Tuning a helical minibinder against a response regulator

The surface this binder covers consists mainly of a helix and a nearby loop, where exposed hydrophobic side chains lie among charged ones. It belongs to a two-component system response regulator from the DPANN group. The binder has 78 residues and meets it with two helices. All structures and outcomes here are computed predictions, with no binding measurements behind them.

Target sequence: MHSKIMIVDDEEDTVGLIKTLLKKEGYDVVTASSASECLKRLKEDGIDLILLDILMPEMSGRDLCIKLRKSREPYRGKIIYLSVIELLEYRKKYGKEELQKLNISDYITKPFDNRDLIRRVNAILA

Starting binder: SRKLSPREAKERRRRFEREWRRLSRKYNPALRGLRRAERKKGASRSRRAYRRYARQVDEILDELDALSYEMRALAAQQ

Co-folded model of the target and the binder:
């Protein structure tokens, strides 16, 4: 069984870590370093989960998420935010209900505990 | 305990920034090291070389885990 996960993050070293962790768990992994690359790769079948960085140049992960959920052919899979921004700070800026309205399955703060990241991904894809 | 004065709050922030920089100076090179070890593992032409680099990957992951624990504990004190 090979659930496919896309990592959307412009920081190559962080992507390398997450890719190593997810591949050790048996997941198929694709990467995108930008919102535009993410949109191109989503035309591939079978993306079950997007791990999405919020702070990216040009188009933020939040803006990308809105586009993914509100498009004519929306992405219907799971999304987990990964961010240096603490969850409480996010909620203060965008409101307590924003994550639910965008159907965000979890919010993980960087730097993360490696086993905790894997536990949360497993829980969402179980 | 009592609220911190402006001076005490400034000193606390400076201590945090110093420790965060110290931990980051270890964490970031470890991330780069992981990428190098993964490349060498992927380029391995023998079972022995593969296992050597796979061990290096695991050791670096343990180091990153320990450093991230320290960084998260530091952040929680703010």
């Amino acid at each position: 069984m090979h659930s496919k996960i896309m990592i959307v993050d412009d920081e190559e070293d962080t992507v390398g870590l997450i890719k190593t962790l997810l591949k050790k768990e048996g997941y198929d992994v694709v990467t995108a370093s930008s919102a535009s690359e993410c949109l191109k790769r989503l035309k591939e079948d079978g993306i079950d989960l997007i791990l999405l960085d919020i702070l990216m140049p040009e188009m933020s992960g939040r803006d990308l998420c809105i586009k993914l959920r509100k498009s004519r052919e929306p992405y219907r899979g799971k999304i987990i935010y990964l961010s240096v921004i603490e969850l409480l700070e996010y909620r203060k800026k965008y409101g307590k209900e924003e994550l639910q309205k965008l159907n965000i399955s979890d919010y993980i703060t960087k730097p993360f505990d490696n086993r905790d990241l894997i536990r949360r991904v497993n829980a969402i894809l179980a | 305990s009592r609220k911190l004065s402006p001076r005490e709050a400034k000193e606390r922030r400076r201590r945090f920034e110093r420790e965060w920089r110290r931990l980051s100076r270890k964490y970031n090179p470890a991330l780069r090291g992981l990428r190098r070890a993964e490349r060498k593992k992927g380029a391995s032409r023998s079972r022995r070389a593969y296992r050597r680099y796979a061990r290096q990957v695991d050791e670096i992951l343990d180091e990153l885990d320990a450093l991230s624990y320290e960084m998260r504990a530091l952040a929680a004190q703010q």

From the binder's first helix, Trp20 lies against target Pro111, Leu31 and Leu34 cover target Leu17, and Arg35 pairs with target Glu12 and Asp13. The second helix runs from target Lys24 to the loop around target Phe112. Each design makes one or more swaps in the incumbent, the best binder so far.

The first design is Ala37Val + Glu70Gln, one swap in each helix, at positions with no lasting target contact. It ranks higher than the start and becomes the incumbent. Neither new residue engages the target, but binder Leu64 now rests on target Leu17. The swaps may adjust how the helices sit, though their shares cannot be separated.

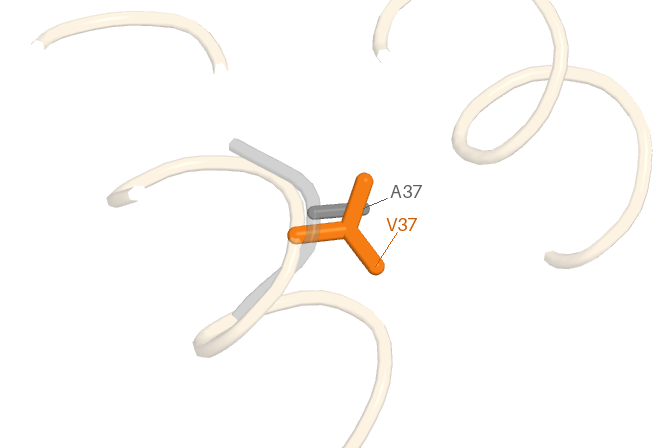
Ala37Val, with the old side chain in gray and the new in orange; target residues, blue in close-ups, are too distant to appear here. The close-ups each come from a single predicted structure, whose polar contacts are dashed; a bond that most other predictions lack is treated as absent in the text.

Leu31Ala + Glu38Lys alters two first-helix residues: Leu31 touches target Asp13 and Leu17, and Glu38 hydrogen-bonds to target Thr20. Computed binding goes down sharply. The binder adopts a different pose, with Ala31 out of contact and Lys38 forming a salt bridge to target Glu89. Lost hydrophobic bulk, reversed charge or both could dislodge it.

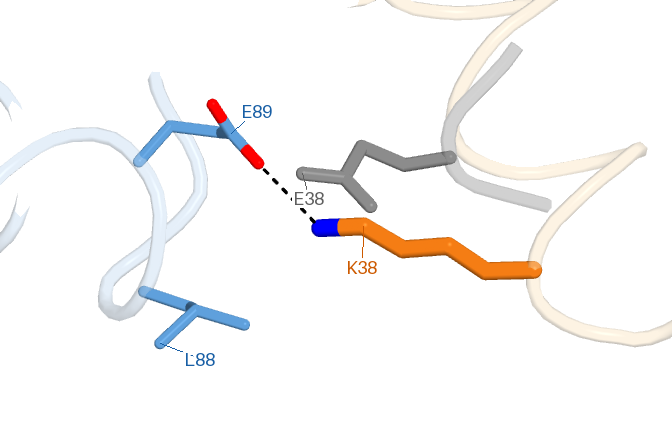
Glu38Lys near target Leu88 and Glu89, with the old binder overlaid on the new pose.

In Leu31Asn + Asp65Asn, the same leucine changes along with second-helix Asp65, which hydrogen-bonds to target Asn114. The design scores far below the incumbent. Asn65 bonds to target Asp113 and the backbone of target Asn114, but Asn31 touches only target Asp13, and binder Leu64 also leaves target Leu17. The new hydrogen bonds probably cannot repay the cost of uncovering that leucine.

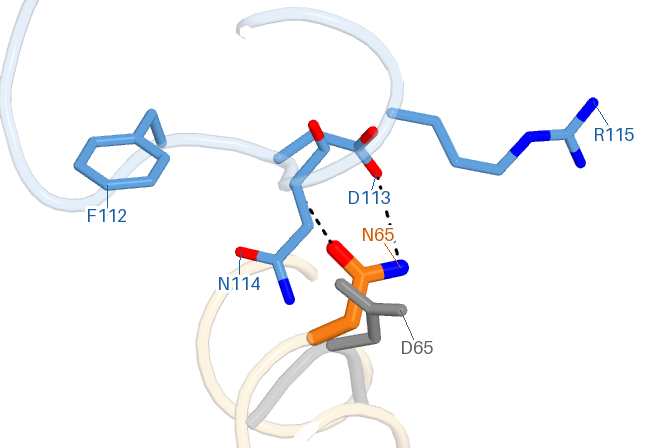
Asp65Asn beside target Phe112, Asp113, Asn114 and Arg115.

Leu31Tyr + Leu64Ile replaces two leucines that converge on target Leu17 from different helices. This is expected to be a much weaker binder. No reliable placement emerges, so there are no new contacts to interpret. A larger ring or a side chain branched near the backbone may fit poorly, even though both offer hydrophobic surface.

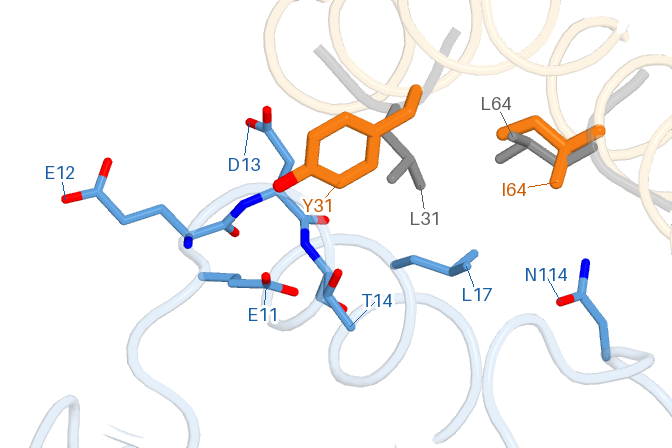
Leu31Tyr + Leu64Ile overlaid on the earlier pose, near target Asp13, Thr14, Leu17 and Asn114.

Pro29Ala changes a first-helix residue that makes no consistent contact with the target. Computed binding goes up, and Ala29 joins Val37 and Gln70 in the incumbent. The contacts do not explain the gain: Ala29 adds none, while binder Arg32 leaves target Asp13 and binder Arg72 leaves target Phe112. Proline interrupts helical hydrogen bonding, so alanine plausibly steadies the helix.

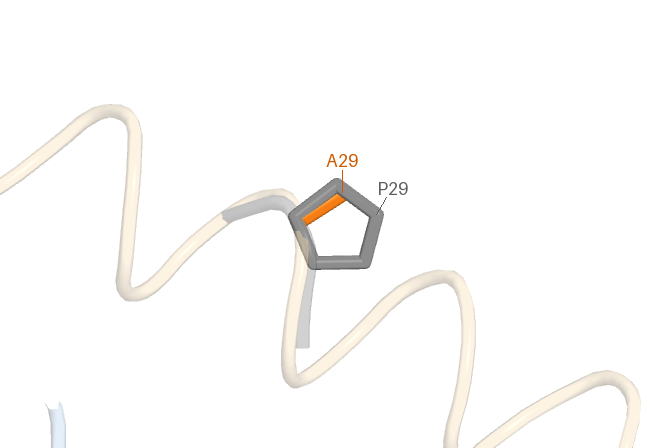
Pro29Ala, with no target residue near enough to draw.

Glu38Ser + Asp65Glu shortens the partner of target Thr20 and lengthens a residue that bonds to target Asn114 close to negatively charged target Asp113. The pair ranks far lower, and its position on the target is uncertain. Serine may fall short of the threonine, or glutamate may bring its charge too near the target's aspartate.

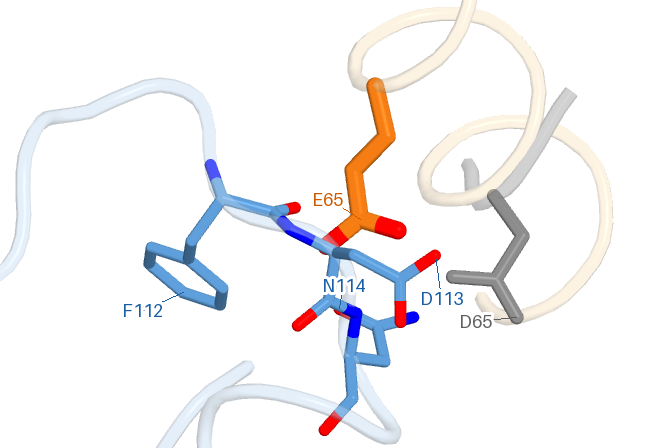
Asp65Glu overlaid on the earlier pose, beside target Phe112, Asp113 and Asn114.

Asp62Arg + Ser68Gly lies in the second helix, where Asp62 has no regular partner and Ser68 hydrogen-bonds to the backbone of target Phe112. It scores below the incumbent. Neither new residue holds a contact. Binder Arg72 takes up the bond to that backbone, but binder Leu61 and Leu64 lose target Leu21 and Leu17, respectively, and binder Asp65 loses its bond to the backbone of target Asn114. The serine may help keep this helix seated.

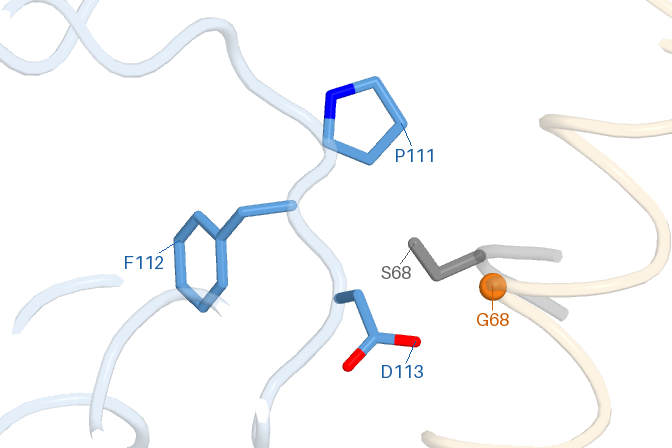
Ser68Gly beside target Pro111, Phe112 and Asp113.

Met71Phe acts alone on a second-helix residue that leans on target Pro111. Predicted binding falls steeply, and the complex has no dependable arrangement. Flexible methionine can probably mold itself around the proline in a way that a rigid aromatic ring cannot.

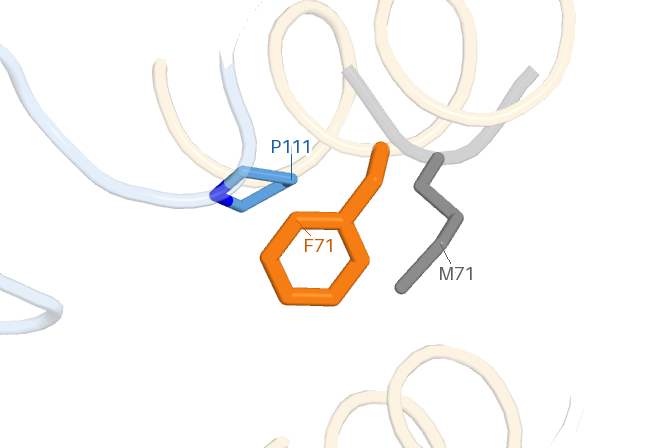
Met71Phe next to target Pro111.

Arg35Tyr + Arg72Leu exchanges two arginines: Arg35 forms salt bridges with target Glu12 and Asp13, and Arg72 lies against target Pro111 and Asp113. The result ranks far lower and cannot be placed with confidence. Both swaps remove positive charge beside acidic target residues, a likely cost, although either could dominate.

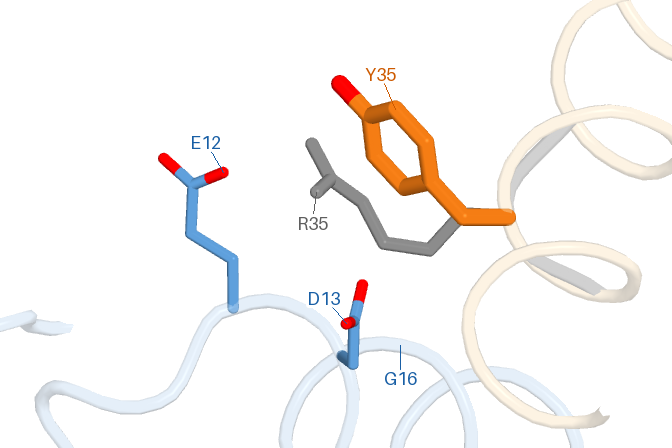
Arg35Tyr near target Glu12, Asp13 and Gly16.

Leu61Ser + Leu64Tyr reworks the second helix's hydrophobic face, where Leu61 touches target Thr20, Leu21 and Lys24, and Leu64 touches target Leu17. A much weaker binder is expected, with no settled pose. Serine may leave a polar gap where leucine fits, while tyrosine may crowd its neighbors.

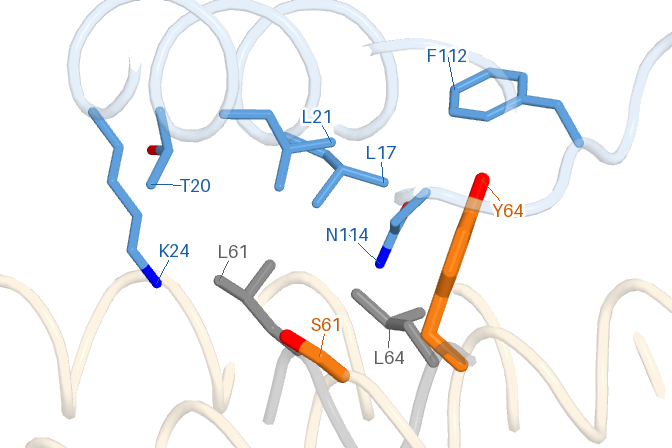
Leu61Ser + Leu64Tyr among target Leu17, Thr20, Leu21 and Lys24.

Ser68Tyr puts a large ring in place of the serine bonded to the backbone of target Phe112. The design scores far below the incumbent, and its docking is unresolved. Both residues carry a hydroxyl, but tyrosine holds it much farther out, probably too far for this close approach to the loop.

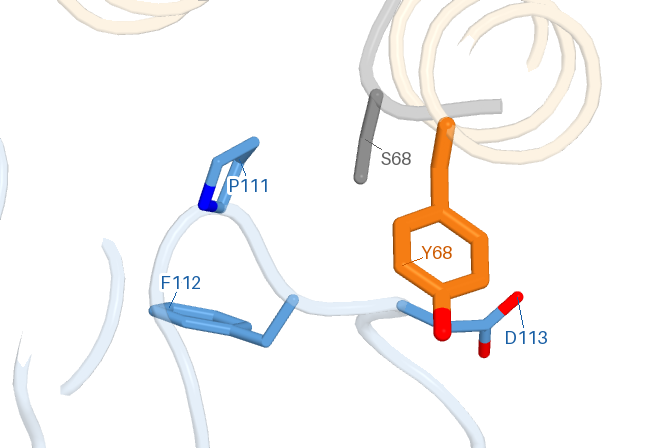
Ser68Tyr beside target Pro111, Phe112 and Asp113.

Glu38Leu + Val57Asn changes two neighbors of target Thr20: Glu38 hydrogen-bonds to it, and second-helix Val57 only grazes it. Computed binding drops a long way, leaving no trustworthy pose. Leucine's side chain cannot accept the hydrogen bond, which may explain the drop, though asparagine's poor fit to helices could also contribute.

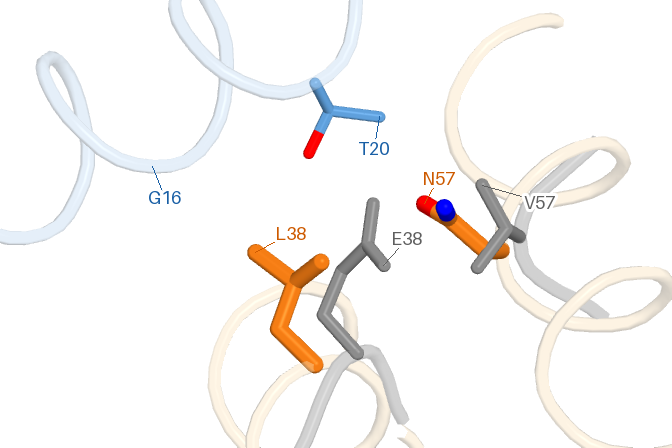
Glu38Leu + Val57Asn near target Gly16 and Thr20.

With Val57Lys + Leu61Glu, charges replace the valine at the edge of target Thr20 and the leucine spanning target Thr20, Leu21 and Lys24. This design ranks far lower and finds no convincing seat. Although glutamate could in principle pair with the target's lysine, burying a charge against the target's leucine is probably costly.

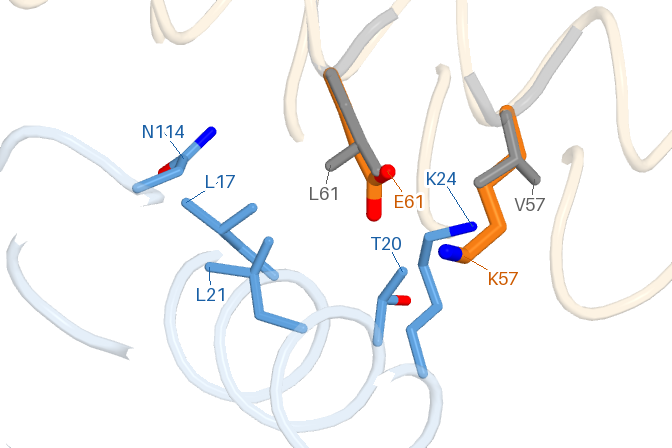
Val57Lys + Leu61Glu overlaid on the earlier pose, near target Leu17, Thr20, Leu21 and Lys24.

Arg35Asn + Leu61Phe enlarges that same leucine and neutralizes the partner of target Glu12 and Asp13. The prediction is for a much weaker binder, of uncertain orientation. Lost salt bridges, an oversized ring or both may be responsible, so phenylalanine cannot be judged alone.

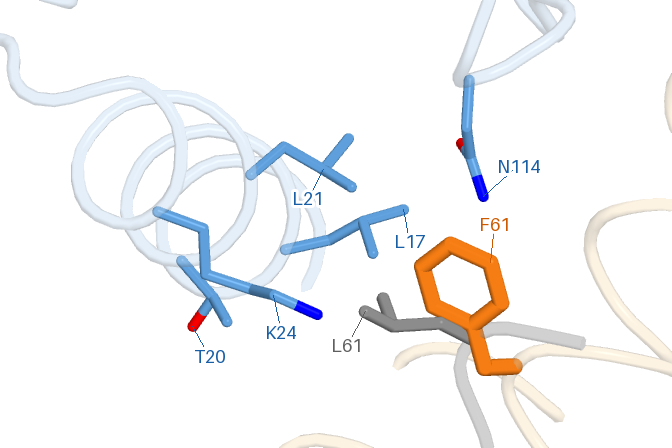
Leu61Phe among target Leu17, Thr20, Leu21 and Lys24.

Asp65Gly + Ala75Lys alters two second-helix positions. Asp65 bonds to target Asn114 but sits near the like charge of target Asp113, while Ala75 has no stable contact. The design scores above the incumbent and replaces it. Gly65 only brushes target Asn114, whereas Lys75 forms a salt bridge with target Glu86 and a hydrogen bond to the backbone of target Lys110. The gain could come from this new anchor, from relieved repulsion or from both.

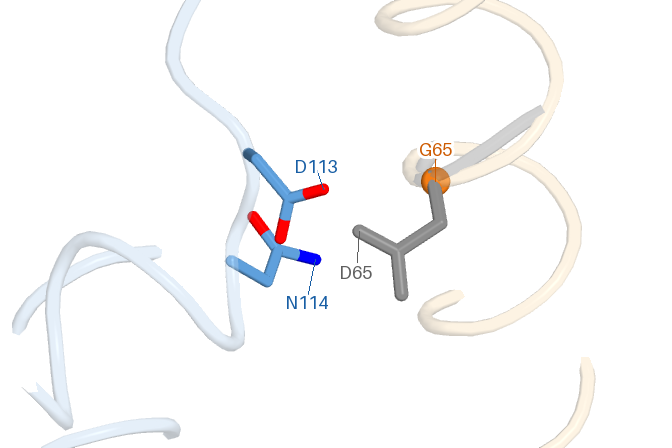
Asp65Gly beside target Asp113 and Asn114.

Ala49Glu + Asp58Glu changes a second-helix alanine that does not engage the target and the aspartate paired with target Lys24. Computed binding is about the same, so the incumbent stays. Glu49 finds no partner and Glu58 keeps the salt bridge, though binder Leu61 loses touch with that lysine. Either length of acid appears to serve at position 58.

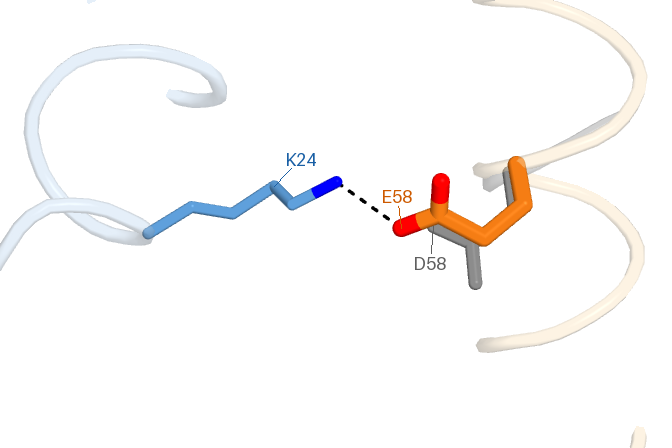
Asp58Glu next to target Lys24.

Ser68Gly, now on its own, removes the hydroxyl bonded to the backbone of target Phe112. It ranks lower. Gly68 makes no lasting contact, and binder Arg72 again bonds to that backbone without making up the difference. The isolated swap supports a role for serine's hydrogen bond, although glycine may also loosen the helix.

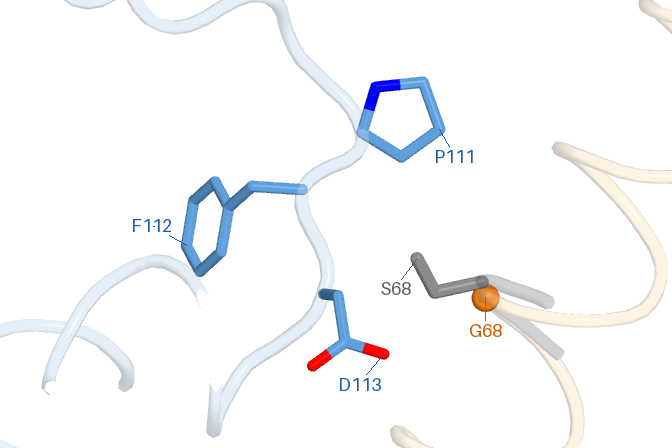
Ser68Gly with target Pro111, Phe112 and Asp113.

Trp20Asn + Arg72Asn replaces two large residues on the target's loop. Trp20 touches target Pro111, while Arg72 lies along target Pro111, Phe112 and Asp113 and forms a salt bridge with the aspartate. Computed binding goes down. Asn20 loses contact and Asn72 scarcely reaches the proline, suggesting that these shorter side chains leave the loop poorly covered.

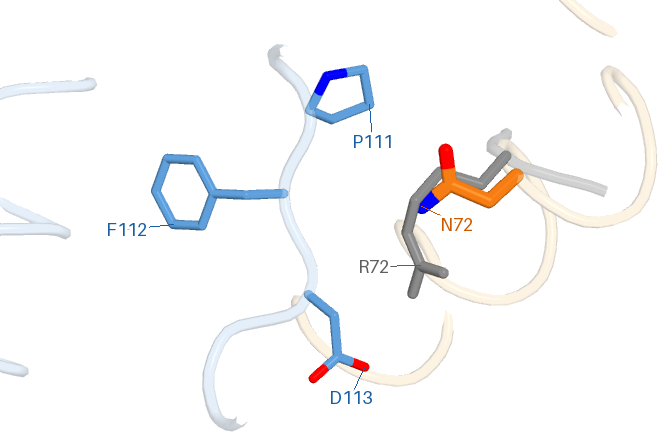
Arg72Asn beside target Pro111, Phe112 and Asp113.

The best design overall carries Pro29Ala + Ala37Val + Asp65Gly + Glu70Gln + Ala75Lys. It ranks far higher than the start, and its interface is predicted with confidence.

Final binder: SRKLSPREAKERRRRFEREWRRLSRKYNAALRGLRRVERKKGASRSRRAYRRYARQVDEILDELGALSYQMRALKAQQ

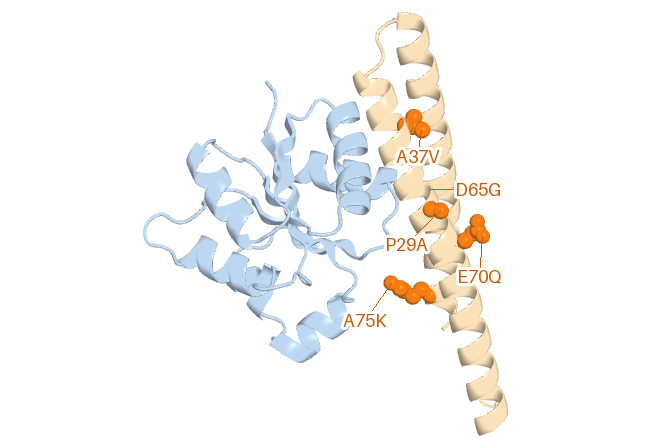
The whole final complex, with the target pale blue, the binder pale orange and side chains that differ from the start as orange spheres.

Against this target, the predictions favor a hydrophobic center of binder leucines at 31, 34, 61 and 64, covering target Leu17 and Leu21. Around it they favor matched polar partners: Arg35 for target Glu12 and Asp13, Glu38 for target Thr20, and either acid at 58 for target Lys24. Much of this rests on paired swaps, and Leu34 on its contact alone.

Along the target's loop, single swaps support a small hydrogen-bonding serine at binder position 68 and a flexible methionine at 71. Paired swaps point to Trp20 over target Pro111, long positive side chains at 72 and 75 for target Asp113 and Glu86, and glycine in place of an acid at 65. Away from the interface, alanine is favored over proline at 29. The predictions argue against polar or charged residues in the leucine center, aromatic replacements at its positions or at 68 and 71, and removing positive charges that face the target's acids.